User: A phenylalanine in a loop near the C-terminus sits at the centre of a site on ureidoglycolate hydrolase from an unclassified Polynucleobacter. What does this target want from an 83-residue minibinder?

Target: MIESQIKARSITRDDFSPFGELLMCEGAVTYACNQGRATRYHDLLKNIDVSEGVGRVGLSIYKSTPSSIPFKIEAMERHPLGTQAFIPMTMDPESRYLVAVAPAGEFDKNKILAFIVNGQIGVNYKKGVWHLPIVALDTDMDFLAVDRIGVGINCDETCFFPGELIIK

Starting binder: GFTEEEKEEFLKEMREFMKEVQKHPDWKKIKQAFRKIYKKGIKSDEEIEKFLKENNFSEETREILRQYFKFQMILEKIVKEEQ

The two are predicted to dock like this:
């Protein structure tokens, strides 16, 4: 078959751990705070690292219009100088977005994993992990991005002909 | 249709083309043009030549866009045959 089809699955910490971390309340250590008015889900992302070269943490908003499954991959990106987190800003359990990743190093399309992610869960990609640019599903989504601001080449890209790689 | 050997050779050429064109100094402009060709639904030699004529590209870039179009049309044909 000339086109590669990648089946998306529900995201889990175990499946995602080679590629990064999940901002996900399930399984977190919790503390009651503010005289019981709040619960802290503690230390969900442990590895925000933007320090390479002269780098600083930047916060940005991605305002994404929706796409649908089947999704034709046009490009995947990596950021060799820092981690990159995306956090859905509404934390809406009815929203979904698409995540696809491949191991750091030379891009290998046969090692892509794809996930449909609930809008209450964020992701933090490790340095150099290949990933799909953010793709909302069904409805508009806004994401807080936490990544490196600094000098140096920090975005590598690999591009595909439309229809070459499809997530379904 | 295409034999399995023909499909394998095509995939190799298609991937090498994309890999090499991404190194081009004008890659950002070329990428935008690739996306335009796809989004406009250009499907024929007449349509691609019209697109190229209506835009101010160097001859080198025009040849790159023609090659992209040829690869895309063959890919779409093969994918359709495999369905």
């Amino acid at each position: 078959m000339i086109e590669s089809q990648i089946k998306a699955r529900s995201i889990t910490r175990d499946d995602f751990s080679p590629f990064g971390e999940l901002l996900m309340c399930e399984g977190a250590v919790t503390y009651a705070c503010n005289q019981g008015r709040a619960t802290r889900y503690h230390d969900l992302l442990k590895n925000i690292d933007v320090s390479e070269g002269v780098g600083r943490v930047g916060l940005s908003i991605y305002k994404s219009t929706p796409s649908s499954i089947p999704f034709k991959i046009e490009a995947m990106e990596r950021h060799p100088l820092g981690t990159q987190a995306f956090i859905p800003m509404t934390m809406d359990p009815e929203s979904r977005y698409l995540v696809a990743v491949a191991p750091a190093g030379e891009f290998d399309k046969n090692k892509i994993l794809a996930f449909i992610v609930n809008g209450q869960i964020g992701v933090n990609y490790k340095k150099g992990v290949w990933h799909l640019p953010i793709v909302a599903l069904d409805t508009d989504m806004d994401f807080l991005a936490v990544d490196r601001i600094g000098v140096g080449i920090n975005c590598d890209e690999t591009c595909f002909f439309p229809g070459e790689l499809i997530i379904k | 249709g295409f034999t399995e050997e023909e499909k394998e050779e095509f995939l190799k050429e298609m991937r090498e083309f994309m890999k090499e064109v991404q190194k081009h100094p004008d890659w950002k402009k070329i990428k935008q043009a690739f996306r335009k060709i796809y989004k406009k639904g250009i499907k024929s030699d007449e349509e691609i030549e019209k697109f190229l004529k209506e835009n101010n590209f160097s001859e080198e870039t025009r040849e790159i866009l023609r090659q992209y179009f040829k690869f895309q049309m063959i890919l779409e044909k093969i994918v359709k045959e495999e369905q």

Advisor: All structures and binding effects here are predictions, and none is measured. That residue is the target's Phe161, surrounded by the binder's Met14, Phe17 and Met18 on helix 1 and Tyr68, Phe71, Gln72 and Leu75 on helix 4. Each round makes substitutions in the template, the best binder so far.

User: What comes of arginine 15 to aspartate with glutamine 22 to glutamate?

Advisor: Computed binding goes down sharply. In helix 1, Arg15 forms a salt bridge with target Glu164, and Gln22 hydrogen-bonds to the backbone of target Cys159. The variant has no reliable placement, but two added acids may suit this acidic stretch poorly.

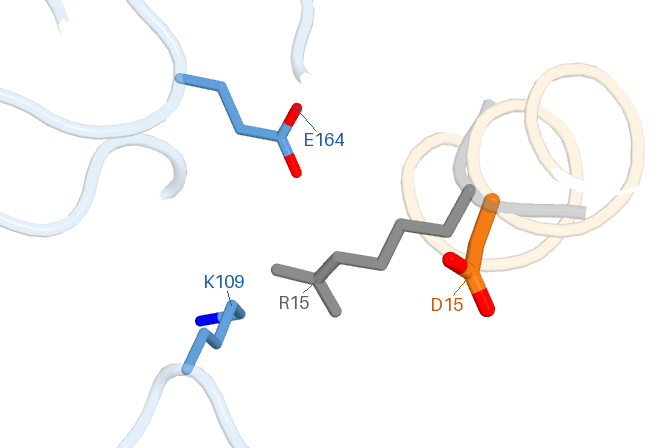
Arginine 15 to aspartate is overlaid on the template's pose, with the old side chain gray, the new one orange, and target Lys109 and Glu164 blue. Throughout, dashed lines are the polar contacts of just the one model drawn; the discussion ignores those that don't recur across predictions.

User: And methionine 18 to arginine with valine 79 to isoleucine?

Advisor: This is expected to be a stronger binder, and it becomes the template. Met18 rested against target Cys159 and Phe161. Arg18 lies against the target's Phe160 and Phe161, hydrogen-bonds to its Cys159 backbone and pairs with its Glu164, while binder Gln22 loses its backbone bond. On helix 4, Val79 only grazed the target, whereas the larger Ile79 packs against target Glu3 and Gly163. Either substitution could supply the gain.

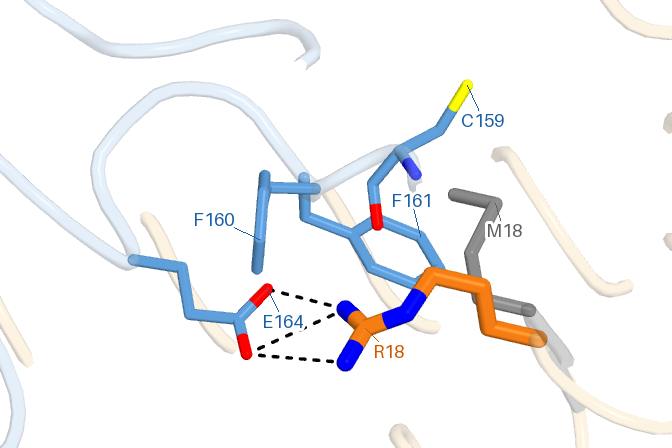
Methionine 18 to arginine is shown with target Cys159, Phe160, Phe161 and Glu164.

User: What about arginine 15 to aspartate with tyrosine 68 to phenylalanine?

Advisor: Computed binding falls a long way. Asp15 gains a salt bridge to target Lys109 but puts a negative charge beside target Glu164, and binder Arg18 now lies near that lysine's positive charge. Phe68 still meets target Phe161, so repulsion seems the likelier cause.

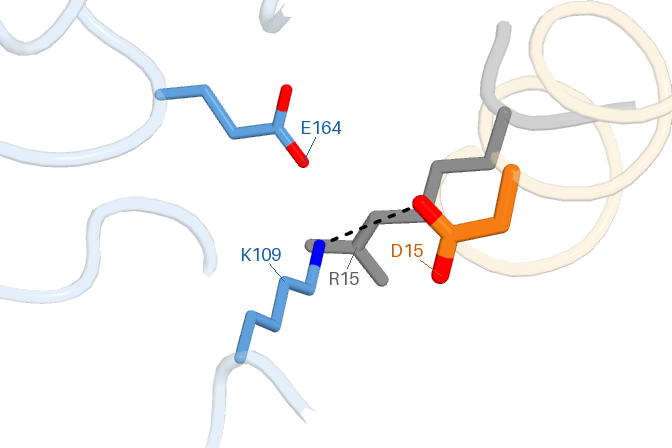
Arginine 15 to aspartate is shown with target Lys109 and Glu164.

User: Lysine 7 to glutamate with arginine 18 to proline?

Advisor: A much weaker binder is expected, with no dependable bound arrangement. Lys7 only brushes target Ile2, but Arg18 is central to the interface. Proline cannot make its salt bridge and probably distorts helix 1.

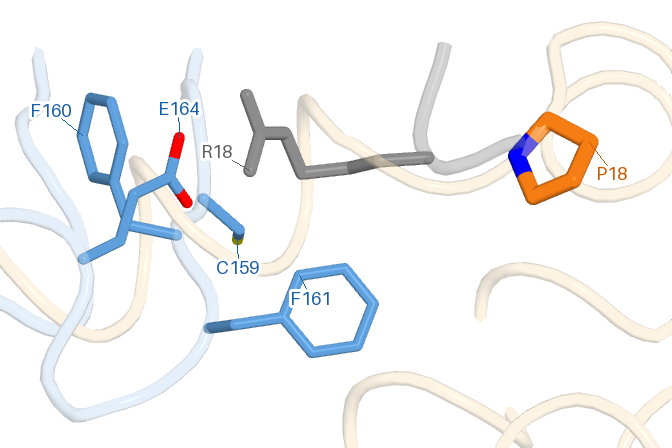
Arginine 18 to proline is overlaid on the template's pose beside target Cys159, Phe160, Phe161 and Glu164.

User: How do leucine 75 to glutamate and glutamate 82 to arginine fare?

Advisor: Computed binding drops steeply. On helix 4, Leu75 nestles against target Ile2 and Glu164, while Glu82 touches target Met1 and Ile2 and hydrogen-bonds to the latter's backbone. The new contacts are uncertain, but an acid replacing leucine beside another acid is plausibly costly, and arginine's side chain cannot accept a hydrogen bond as glutamate's does.

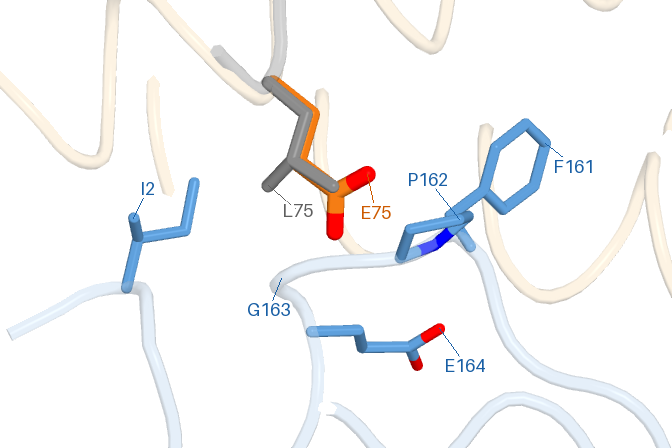
Leucine 75 to glutamate is overlaid on the template's pose beside target Ile2, Phe161, Pro162, Gly163 and Glu164.

User: Leucine 11 to asparagine with glutamine 22 to phenylalanine?

Advisor: This helix 1 pair is expected to give a far weaker binder, whose position is unresolved. Leu11 covers target Ile2, a greasy contact that asparagine probably serves poorly. Gln22 only skims target Thr158 and Cys159, and a bulky ring may not fit there.

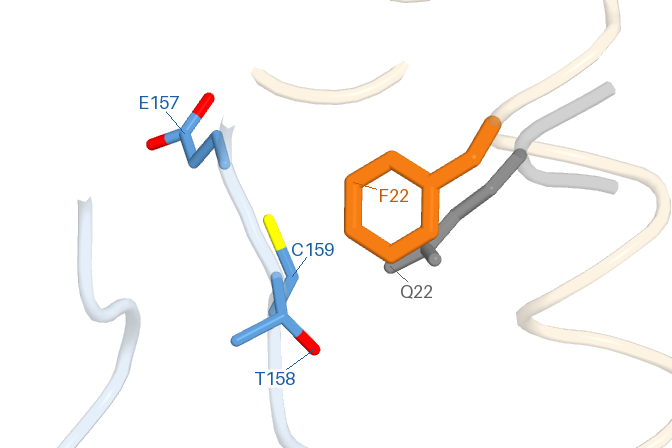
Glutamine 22 to phenylalanine appears with target Glu157, Thr158 and Cys159.

User: What happens with phenylalanine 10 to tyrosine and tyrosine 68 to tryptophan?

Advisor: Computed binding goes down heavily. Both rings keep their partners, target Ile2 for position 10 on helix 1 and target Phe161 for position 68. Binder Glu82 stops packing against that isoleucine, but the contacts hardly explain so large a loss.

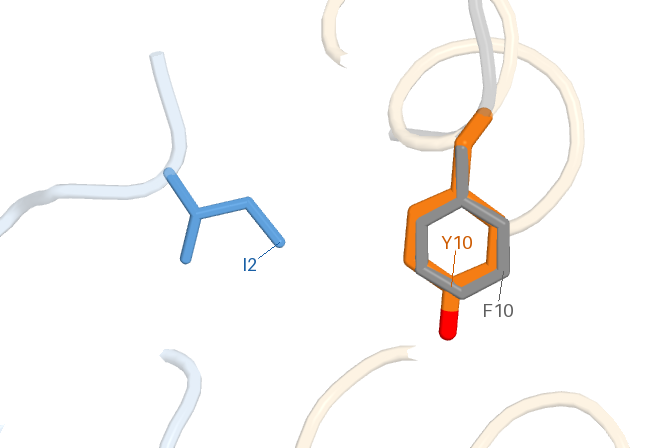
Phenylalanine 10 to tyrosine appears with target Ile2.

User: Methionine 14 to asparagine with lysine 31 to arginine?

Advisor: The prediction is a much weaker binder without a trustworthy placement. Met14 lies against target Phe161 and Glu164, and Lys31 on helix 2 forms a salt bridge with target Glu157. Arginine preserves that charge, so suspicion falls on the short, polar asparagine beside the target's ring.

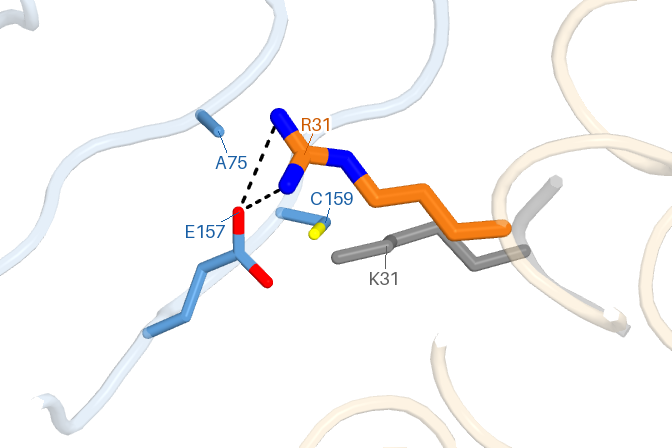
Lysine 31 to arginine appears with target Ala75, Glu157 and Cys159.

User: And lysine 7 to tryptophan with glutamine 72 to methionine?

Advisor: Computed binding goes far down, and no clear complex emerges. Gln72 touches target Phe161 and hydrogen-bonds to the backbone of target Pro162, a bond methionine cannot replace. A large tryptophan at the interface's edge could also contribute.

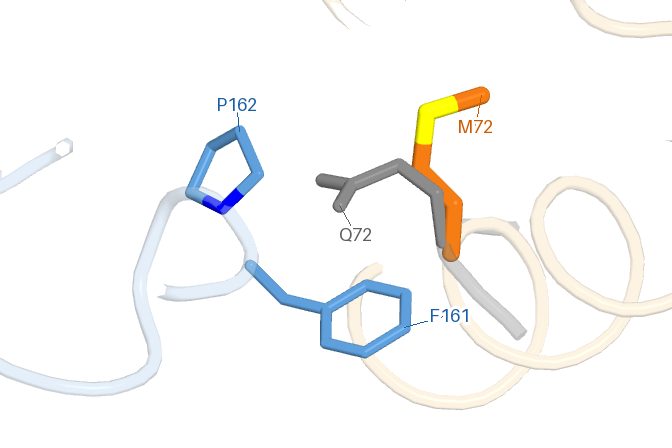
Glutamine 72 to methionine is drawn with target Phe161 and Pro162.

User: Leucine 11 to glutamine with methionine 14 to leucine?

Advisor: This is expected to be a weaker binder. Gln11 still meets target Ile2, and Leu14 still meets target Phe161 and Glu164. However, binder Trp27 loses its packing with target Cys159, and binder Leu75 with target Glu164. A polar amide and a branched side chain may fit less snugly than the originals.

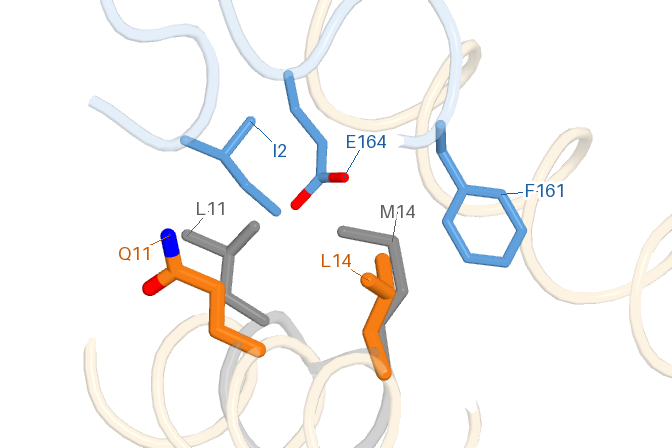
Methionine 14 to leucine and leucine 11 to glutamine are drawn with target Ile2, Phe161 and Glu164.

User: What of phenylalanine 34 to aspartate with tyrosine 68 to tryptophan?

Advisor: Computed binding drops greatly, leaving the bound geometry uncertain. Phe34 on helix 2 only grazes target Pro162, but a charge there could disturb the binder's own packing. Tryptophan may also crowd target Phe161, since both rounds containing Trp68 fare badly, though neither isolates it.

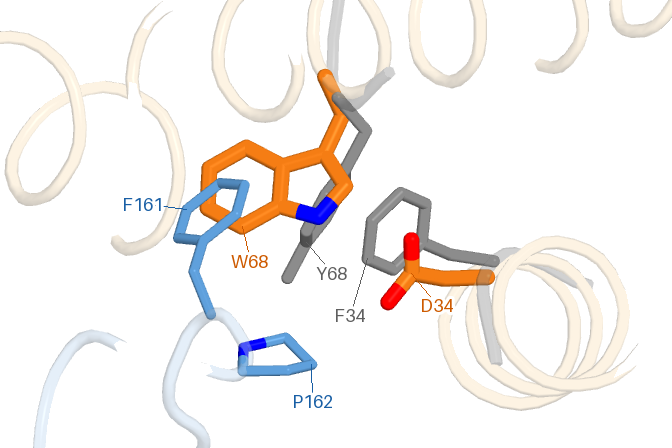
Tyrosine 68 to tryptophan and phenylalanine 34 to aspartate are overlaid on the template's pose beside target Phe161 and Pro162.

User: Lysine 31 to tryptophan with tyrosine 38 to alanine?

Advisor: A far weaker binder is expected from this helix 2 pair. Trp31 trades the salt bridge to target Glu157 for packing against target Glu74, Cys159 and Phe160. Ala38 loses the tyrosine's hydrogen bond to target Lys72 and scarcely reaches target Pro162. Binder Trp27 and Phe34 gain packing, which apparently does not make up for those losses.

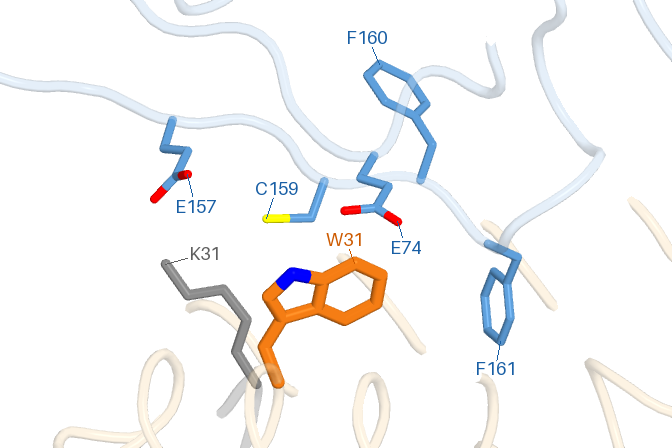
Lysine 31 to tryptophan is shown with target Glu74, Glu157, Cys159, Phe160 and Phe161.

User: How about arginine 18 to methionine with tyrosine 68 to phenylalanine?

Advisor: Computed binding goes up, and this becomes the template, retaining Ile79. Met18 gives up arginine's salt bridge and hydrogen bond but lies along target Cys159, Phe160 and Phe161. Binder Gln22 now hydrogen-bonds to the backbone of target Glu157 and Cys159. Phe68 keeps its contact with target Phe161 while shedding a hydroxyl. A less polar pocket may suit that ring, though neither substitution can take sole credit.

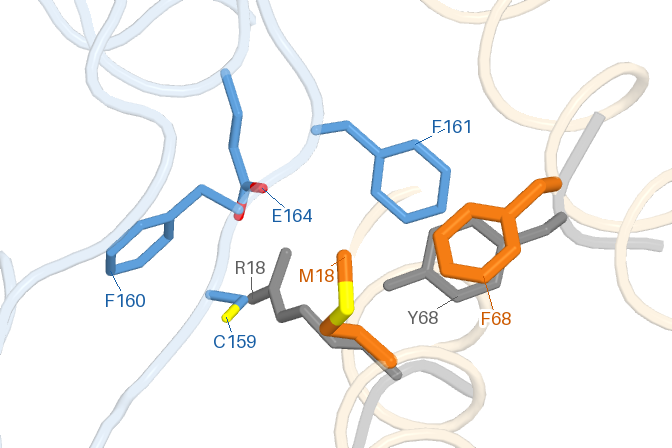
Arginine 18 to methionine and tyrosine 68 to phenylalanine are shown with target Cys159, Phe160, Phe161 and Glu164.

User: Arginine 15 to aspartate with phenylalanine 17 to tryptophan?

Advisor: The variant is expected to be a much weaker binder. In this template, Arg15 bonds to the target's Cys159 backbone, rests on its Phe160 and pairs with its Glu164. Asp15 pairs with target Lys109 instead and sits near that glutamate's like charge. Trp17 still touches target Phe161, but binder Phe10 and Met18 lose packing. Every round with Asp15 fares badly, which implicates it, although it never appears alone.

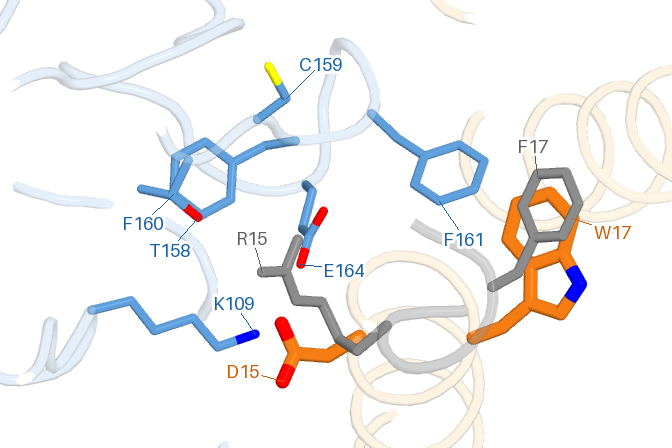
Arginine 15 to aspartate and phenylalanine 17 to tryptophan appear with target Lys109, Thr158, Cys159, Phe160, Phe161 and Glu164.

User: And lysine 31 to valine with serine 44 to threonine?

Advisor: Computed binding is about level, so the template stays. Val31 exchanges the salt bridge to target Glu157 for contact with target Cys159. Binder Trp27 and Arg35 lose polar links, while binder Trp27 and Phe34 gain packing and binder Glu4 bonds to the backbone of target Met1. These shifts may cancel. Position 44, in a loop, has no lasting target contact either way.

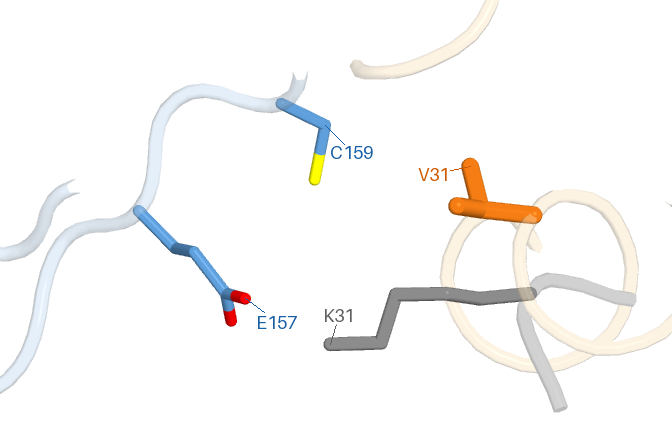
Lysine 31 to valine appears with target Glu157 and Cys159.

User: Alanine 33 to glycine with phenylalanine 71 to leucine?

Advisor: Expected binding is essentially unchanged, and neither substitution is kept. Position 33 on helix 2 makes no steady contact before or after. Leu71 meets target Phe161 as the ring did, suggesting that another hydrophobic side chain can serve. Binder Phe68 gains contact with target Pro162, while binder Phe34 loses its packing with target Phe161.

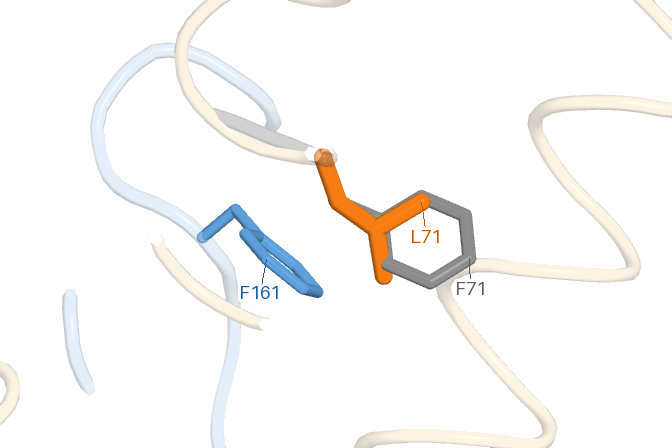
Phenylalanine 71 to leucine is drawn with target Phe161.

User: Which design is best overall, and what does it teach?

Advisor: The best is the template from round 13: GFTEEEKEEFLKEMREFMKEVQKHPDWKKIKQAFRKIYKKGIKSDEEIEKFLKENNFSEETREILRQFFKFQMILEKIIKEEQ

It differs from the start only by valine 79 to isoleucine and tyrosine 68 to phenylalanine, yet is expected to be a far stronger binder.

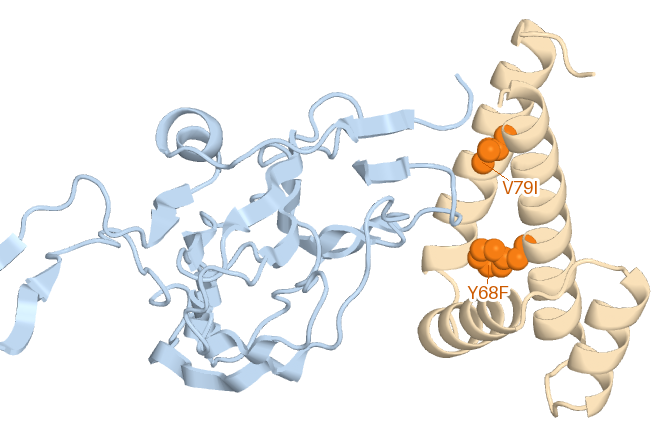
The whole final complex shows the target in pale blue and the binder in pale orange, with side chains that differ from the start as orange spheres.

Since substitutions come in pairs, lessons about single positions are inferences. The predictions favor a hydrophobic pocket around target Phe161, built from binder Met14, Phe17, Met18, Phe34, Phe68 and Phe71, with leucine apparently tolerated at 71. They favor a second nonpolar patch at the target's N-terminus, where binder Phe10, Leu11, Leu75 and Ile78 cover target Ile2 and binder Ile79 reaches target Glu3 and Gly163.

Around these patches, the favored design keeps a positive Arg15 facing target Glu164, Tyr38 bonded to target Lys72, and Gln22, Gln72 and Glu82 hydrogen-bonded to the target's backbone. The salt bridge from binder Lys31 appears replaceable. The predictions argue against aspartate at 15, proline within helix 1, tryptophan at 17 or 68, and polar or charged side chains at 11, 14, 34 and 75.